# Minibinder design against a bacterial rhodanese-like domain-containing protein

Target sequence: MRTLAAVAMLTVVVSSAGARADAVKNAEPQSIQPAELAKFLRSPKNKKPLLIQVGFRVLYEQAHIPGSEYIGPASEDEALGRLRARVKALPRSTFIVLYCGCCPWSKCPNVKPAYAALRALGFKNVKVLRLADNFGADWVDKGYPVAKGR

Starting binder sequence: RRRRRRRRIWLFMVSIFQQVQREKPANPEEFELFFKFMNMLEKIYEKFEDDDDDDEKFVKKLVKEIRKFLRKLDKKKFPNLRRFLRRVIKELR

The predicted pose of the binder on its target:
């Protein structure tokens, strides 16, 4: 039997749990596929997540997931401040889904700061919507539910 | 008071953002500048909704800011972004 799954490596990672917001900020975000989220939202048995768009207002107004709230471009401190204020009083078990929609989710500078800020506040169930190209291509064109306007 | 978003200006902004989404940045630095450009547009649009400027005055301000953004770009490093910005300016005139 190989000892490559050495317990010592796992224990070293655990000891870094206090590495703070910087380590959380750099960690790969938990994510959810569009089809998976759309399926989750269709089920009346599921409590709806808090859906937050952290991108650009014009894109939100053009099309957004019904019930999602616009916070703004979270690469900017002002929008991050609005995000923190919006979630301040919420239970830390709240399911939150973040999306940007301008560009691929892995490249969008809005998503990681928003995710890191929520994780630093103790929210444990935060996911980023995995828009491979953008919201239009990966949500609207797939036929998932859409709302428009402010 | 006239703080309502103008439909014409909104359509211009939608068109510009959709065009940015279709651009293929040549490198990661050019992608970051496209993103900075979108941030600039967001701030200008938010200010427009608070201002009482008519559409023509707003468009003049928008073109001025796009030209300023264009002037700051290295001519050799960002050919796709430079071409894009010149196209947007032409469409707004």
């Amino acid at each position: 039997m190989r000892t490559l799954a050495a317990v010592a490596m796992l224990t070293v990672v655990v000891s870094s749990a206090g590495a703070r917001a910087d380590a959380v900020k750099n960690a790969e975000p938990q994510s959810i596929q569009p089809a998976e989220l759309a399926k989750f939202l269709r089920s009346p048995k599921n409590k709806k997540p808090l859906l937050i768009q952290v991108g650009f207002r014009v894109l939100y107004e053009q099309a957004h997931i019904p019930g999602s709230e616009y916070i703004g471009p979270a690469s900017e401190d002002e929008a991050l401040g609005r995000l923190r204020a919006r979630v301040k009083a919420l239970p830390r078990s709240t399911f939150i889904v973040l999306y940007c929609g301008c560009c691929p989710w892995s490249k969008c500078p809005n998503v990681k700061p928003a995710y890191a800020a929520l994780r630093a506040l103790g929210f444990k169930n935060v996911k980023v919507l995995r828009l491979a190209d953008n919201f239009g291509a990966d949500w609207v064109d797939k036929g998932y539910p859409v709302a428009k306007g402010r | 008071r006239r703080r309502r978003r103008r439909r014409r200006i909104w359509l211009f902004m939608v068109s510009i953002f959709q065009q940015v989404q279709r651009e293929k940045p040549a490198n990661p630095e050019e992608f970051e500048l496209f993103f900075k450009f979108m941030n600039m547009l967001e701030k200008i649009y938010e200010k427009f909704e608070d201002d009482d400027d008519d559409d023509e005055k707003f468009v003049k301000k928008l073109v001025k800011e796009i030209r300023k953004f264009l002037r700051k770009l290295d001519k050799k490093k960002f050919p796709n972004l430079r071409r894009f910005l010149r196209r947007v300016i032409k469409e707004l005139r």

All structures and binding outcomes here were predicted by computation, and none was measured.

Step 1. Q21M+E42H came out far behind the starting design in the prediction. Binder Q21 had hydrogen-bonded to the backbone of target loop residues G101 and C102, which methionine could not reproduce. H42 kept a hydrogen bond to target Y70 but lost the one to the target's R57 backbone, and the binder shifted. Either replacement may have been responsible.

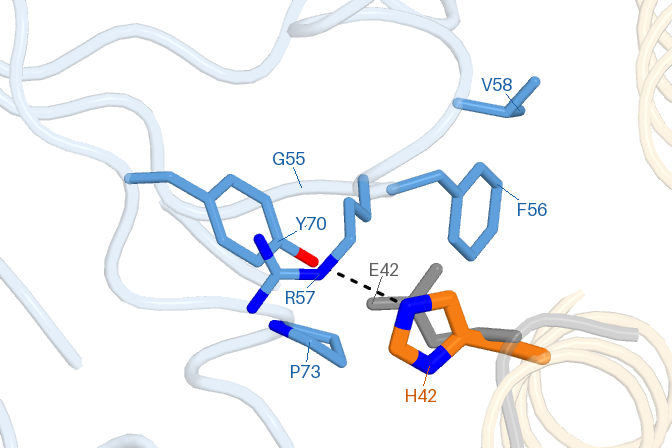
E42H near target F56, R57, Y70 and P73, with the old side chain gray, the new one orange and target residues blue. Dashes in these pictures mark polar contacts in a single prediction; the discussion ignores those that don't recur across predictions.

Step 2. Q21M+N39E+E42H underperformed the start by a wide margin in silico. The additional replacement put an acid where binder N39 had rested against target F56. The binder could not be placed reliably, so no new contacts were available to explain the result.

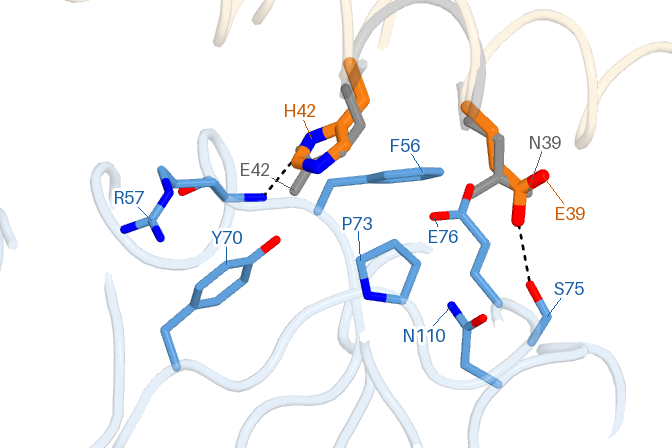
E42H and N39E beside target F56, R57, Y70 and E76.

Step 3. With F17M+M38W+E49L, predicted affinity decreased sharply. Binder M17 still touched target V58 and L59 but no longer reached target F56, suggesting that the aromatic ring had mattered. W38 kept the partners of the methionine, while L49 gave up a salt bridge with target R150.

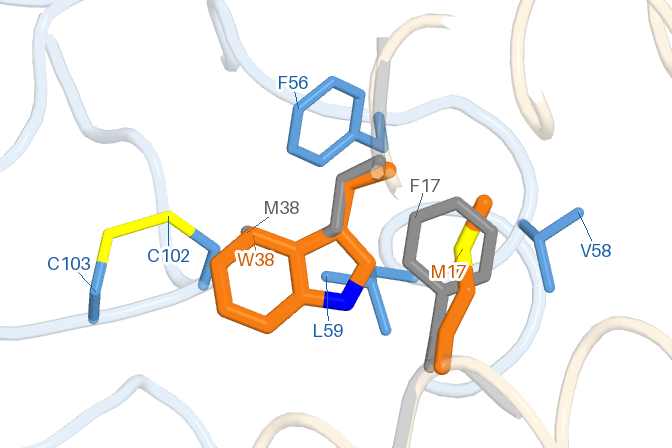
F17M and M38W among target F56, V58, L59 and C102.

Step 4. F12L+Q18N+L33Q came out ahead in the prediction and became the incumbent. Binder positions 12 and 33 had no lasting target contact before or after, and position 18 only grazed the surface. Elsewhere, binder Q21 gained packing against target L59, as did binder F31 against target P109. The effect may have been indirect, since the replaced residues' own contacts did not explain it.

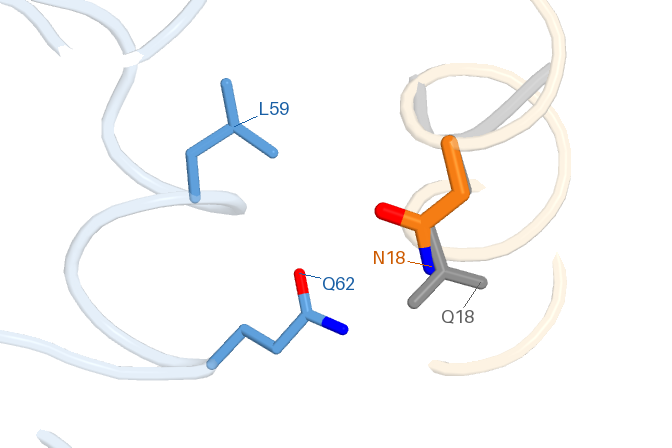
Q18N next to target L59 and Q62.

Step 5. R6D+M38A+E49D was predicted to be very harmful. Binder R6 and E49 had formed salt bridges with target E61 and R150, respectively, and neither aspartate held a contact. A38 still touched target F56 but lost target C102. Both the lost charge pairing and the thinner packing could have contributed.

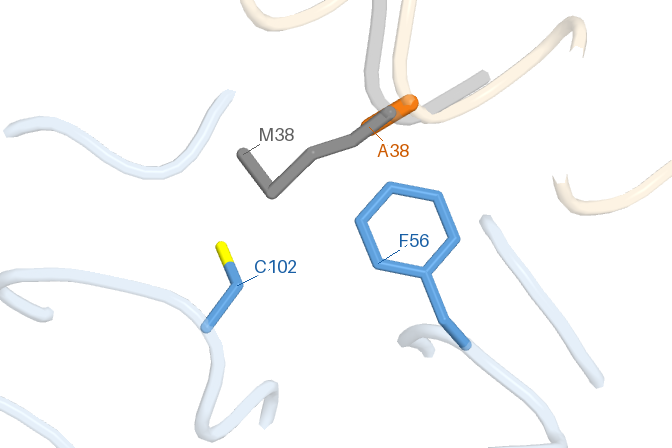
M38A with target F56 and C102.

Step 6. E42F+Y45A fell far behind the incumbent in the prediction. Binder F42 lay against target F56 and P73, but its nonpolar ring could not supply the glutamate's hydrogen bonds to target Y70 and the target's R57 backbone. A turn further along helix 2, alanine left little of the tyrosine's contact with target V58.

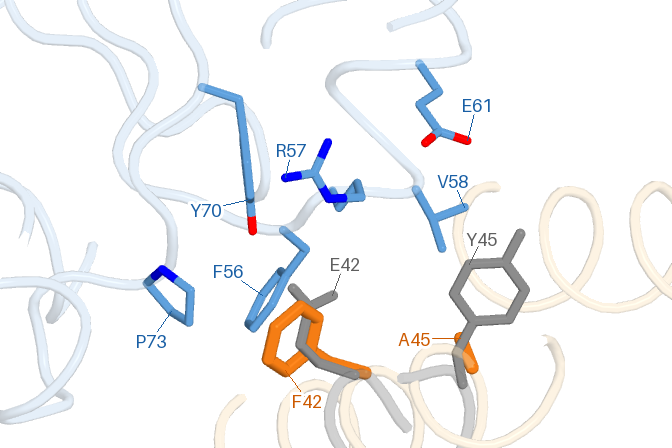
E42F and Y45A near target F56, R57, V58 and Y70.

Step 7. Under F17L+F31H+N39S, predicted affinity decreased. Binder L17 lost target F56, as methionine had, again hinting at a preference for an aromatic side chain there. The more polar H31 kept target C103 and K107 but lost target P109, while S39 stayed against target F56.

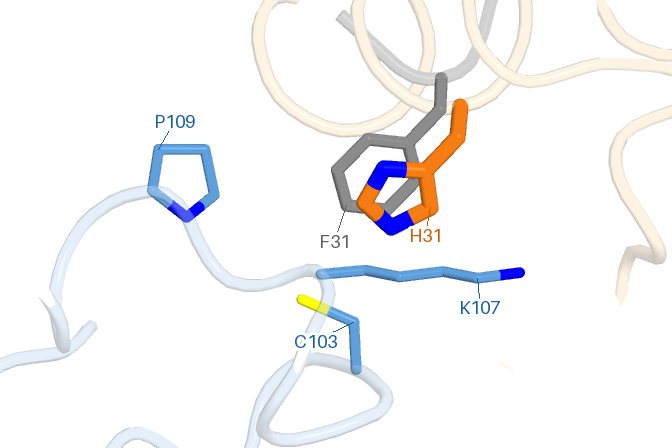
F31H beside target C103, K107 and P109.

Step 8. W10L+E42H outperformed the incumbent in silico and was carried forward. On helix 1, leucine gave up the tryptophan's hydrogen bond to target E61 and packed against target V58 and E61. Binder H42 lost the bond to target Y70, kept the one to the target's R57 backbone, and extended its packing from target F56 to R57 and P73. A ring that can also hydrogen-bond may suit this site. The contrast with steps 1 and 2 cast suspicion on Q21M, although neither new replacement was tested alone.

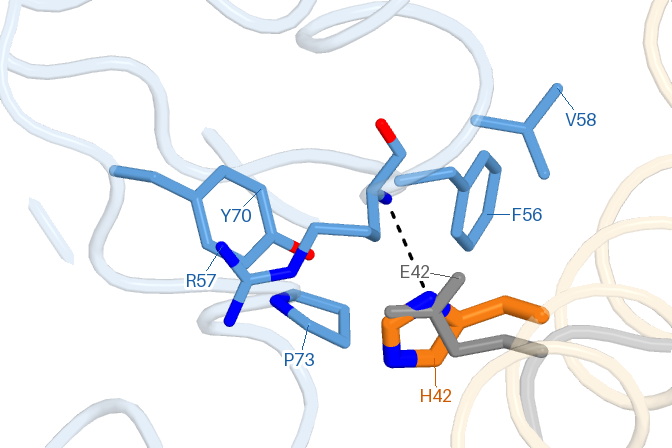
E42H among target F56, R57, Y70 and P73.

Step 9. Q21L+F35W brought a large decrease in predicted affinity. Like methionine before it, leucine at binder position 21 forfeited the hydrogen bonds to the backbone of target G101 and C102, which probably needs a polar partner. The bulkier W35 kept most of the phenylalanine's contacts but lost target S75, and binder M38 parted from target C102.

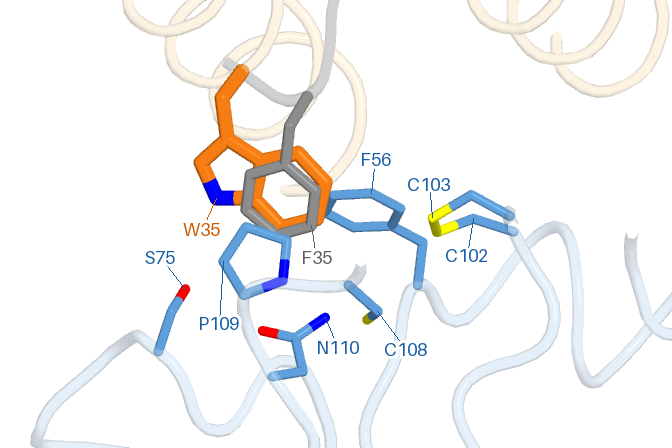
F35W with target F56, S75, C102, P109 and N110.

Step 10. K43A+Y45Q+E46D was predicted to be strongly harmful. Binder Y45 had covered target R57, V58 and E61 and hydrogen-bonded to the last, whereas glutamine merely brushed target V58. A43 lost the salt bridge to target E76. D46 still paired with target R57, though without the packing, so the other two replacements seemed the likelier causes.

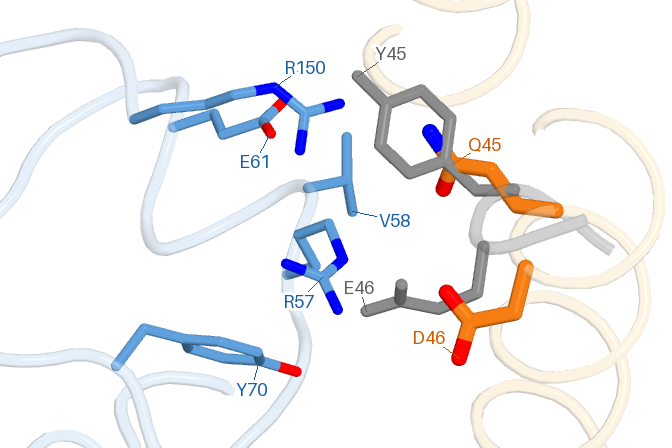
Y45Q and E46D near target R57, V58 and E61.

Step 11. V14I+P28D+N39K came out about level in the prediction, and the incumbent stayed. Binder I14 kept the valine's contacts with target V58 and Q62. D28 gained a salt bridge with target K107, and K39 paired with target E76 and hydrogen-bonded to target S75. These additions gave no net benefit, perhaps because charged groups must shed water to pair.

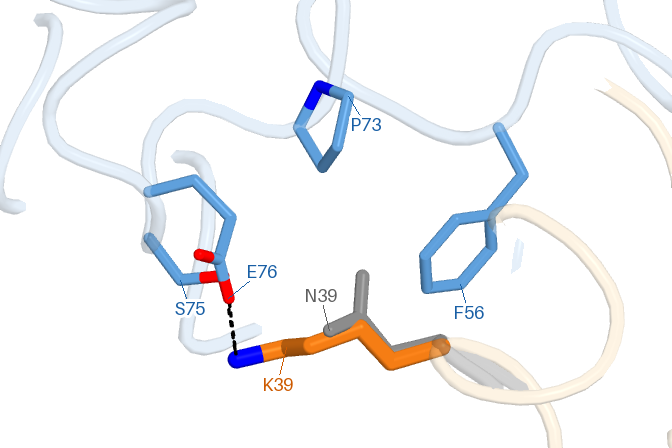
N39K beside target F56, S75 and E76.

Step 12. L10F+H42K underperformed badly in silico. Binder F10 touched the same target residues as leucine had. K42 formed a salt bridge with target E76 but lost both the packing and the backbone hydrogen bond at target R57. That exchange was the more visible change and plausibly the more costly.

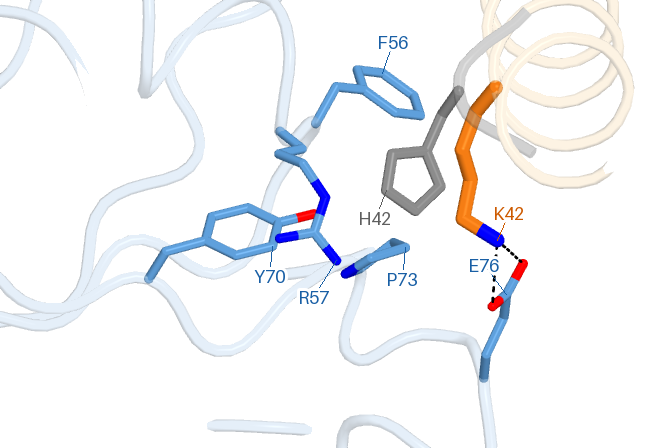
H42K among target F56, R57, P73 and E76.

Step 13. With F31I+Y45F, predicted affinity decreased steeply. No trustworthy complex emerged, leaving only the old contacts as clues. Isoleucine removed the binder ring that had rested on target C103, K107 and P109, and phenylalanine lacked the hydroxyl presumably used to bond with target E61. Either loss might have mattered.

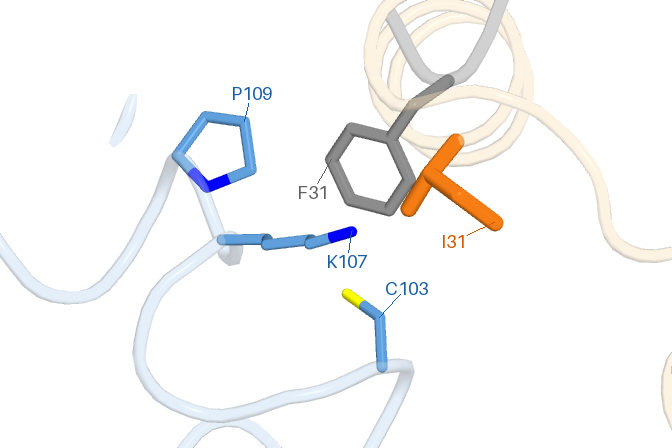
F31I, with the variant overlaid on the earlier design's pose, near target C103, K107 and P109.

Step 14. R6K+F35L+H42F finished far behind in the prediction. The binder's placement was again too uncertain to interpret. Leucine may have underfilled the site that binder F35 had occupied among target F56, C102 and P109, and phenylalanine at position 42, as in step 6, had no polar group for the target's R57 backbone.

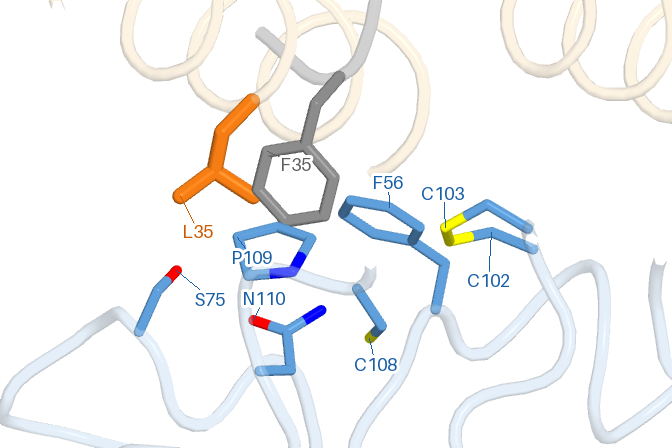
F35L with target F56, C102, P109 and N110.

Step 15. R6H+L10G+F35M was predicted to be harmful. Binder H6 lost the salt bridge to target E61, and G10 had no side chain to lay against target V58 and E61. M35 touched target C103 and P109 but left target F56, S75, C102 and N110, suggesting that a flexible chain was a poor substitute for the ring.

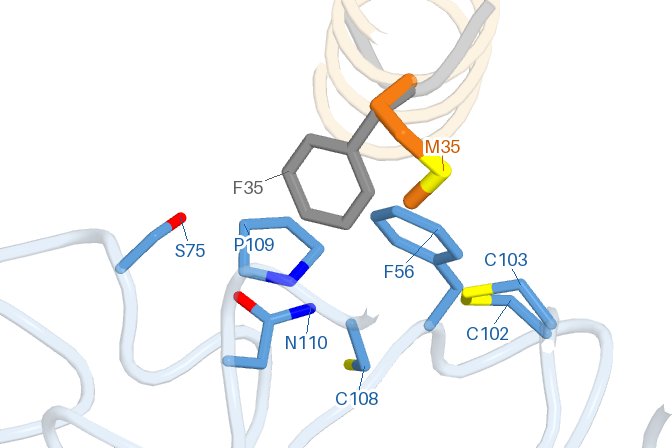
F35M near target F56, C102, C103 and P109.

Step 16. M38K+E46S underperformed the incumbent in silico. Binder K38 stayed on target F56 and traded packing against target C102 for a hydrogen bond to its backbone, possibly at the price of placing a charge in nonpolar surroundings. S46 lost both the packing and the salt bridge with target R57.

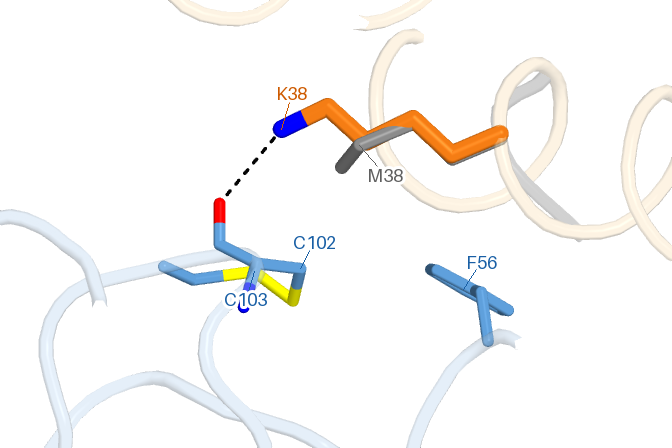
M38K beside target F56, C102 and C103.

The best design overall was the incumbent from step 8, carrying W10L+F12L+Q18N+L33Q+E42H. It came out far ahead of the start in the prediction, with a confidently modelled interface.

Final binder sequence: RRRRRRRRILLLMVSIFNQVQREKPANPEEFEQFFKFMNMLHKIYEKFEDDDDDDEKFVKKLVKEIRKFLRKLDKKKFPNLRRFLRRVIKELR

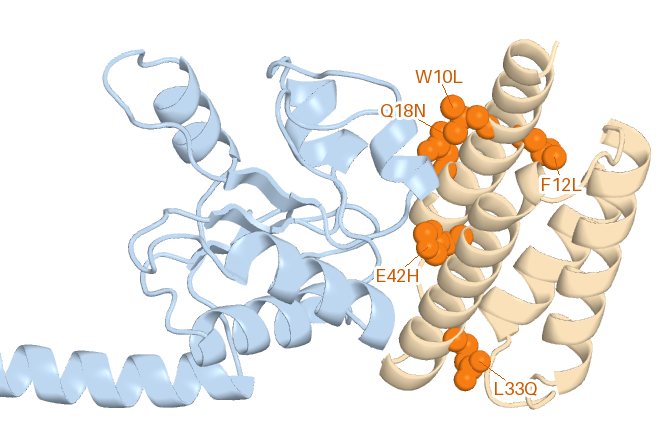
The whole final complex, with the target pale blue, the binder pale orange and side chains that differ from the start as orange spheres.

Because replacements always came in groups, the preferences at single positions remained inferences. The predictions favored nonpolar cover for target F56, V58 and L59, supplied on binder helix 1 by L10, M13, V14 and an aromatic F17. On helix 2 they favored F31, F35 and M38 against the target loops around C102, C103 and P109. They also favored hydrogen bonds to the target backbone, from glutamine at binder position 21 and from a side chain at 42, such as histidine, that could both pack and bond. Binder Y45 added a ring and a polar tip at target R57, V58 and E61, while binder R6, K43 and E46 paired with target E61, E76 and R57, respectively.

The predictions went against designs with a nonpolar residue at binder position 21, phenylalanine or lysine at 42, or substitutes for M38 or the rings at 17, 31, 35 and 45. Extra salt bridges brought no evident gain, so the favored course was to preserve aromatic packing and backbone hydrogen bonds first.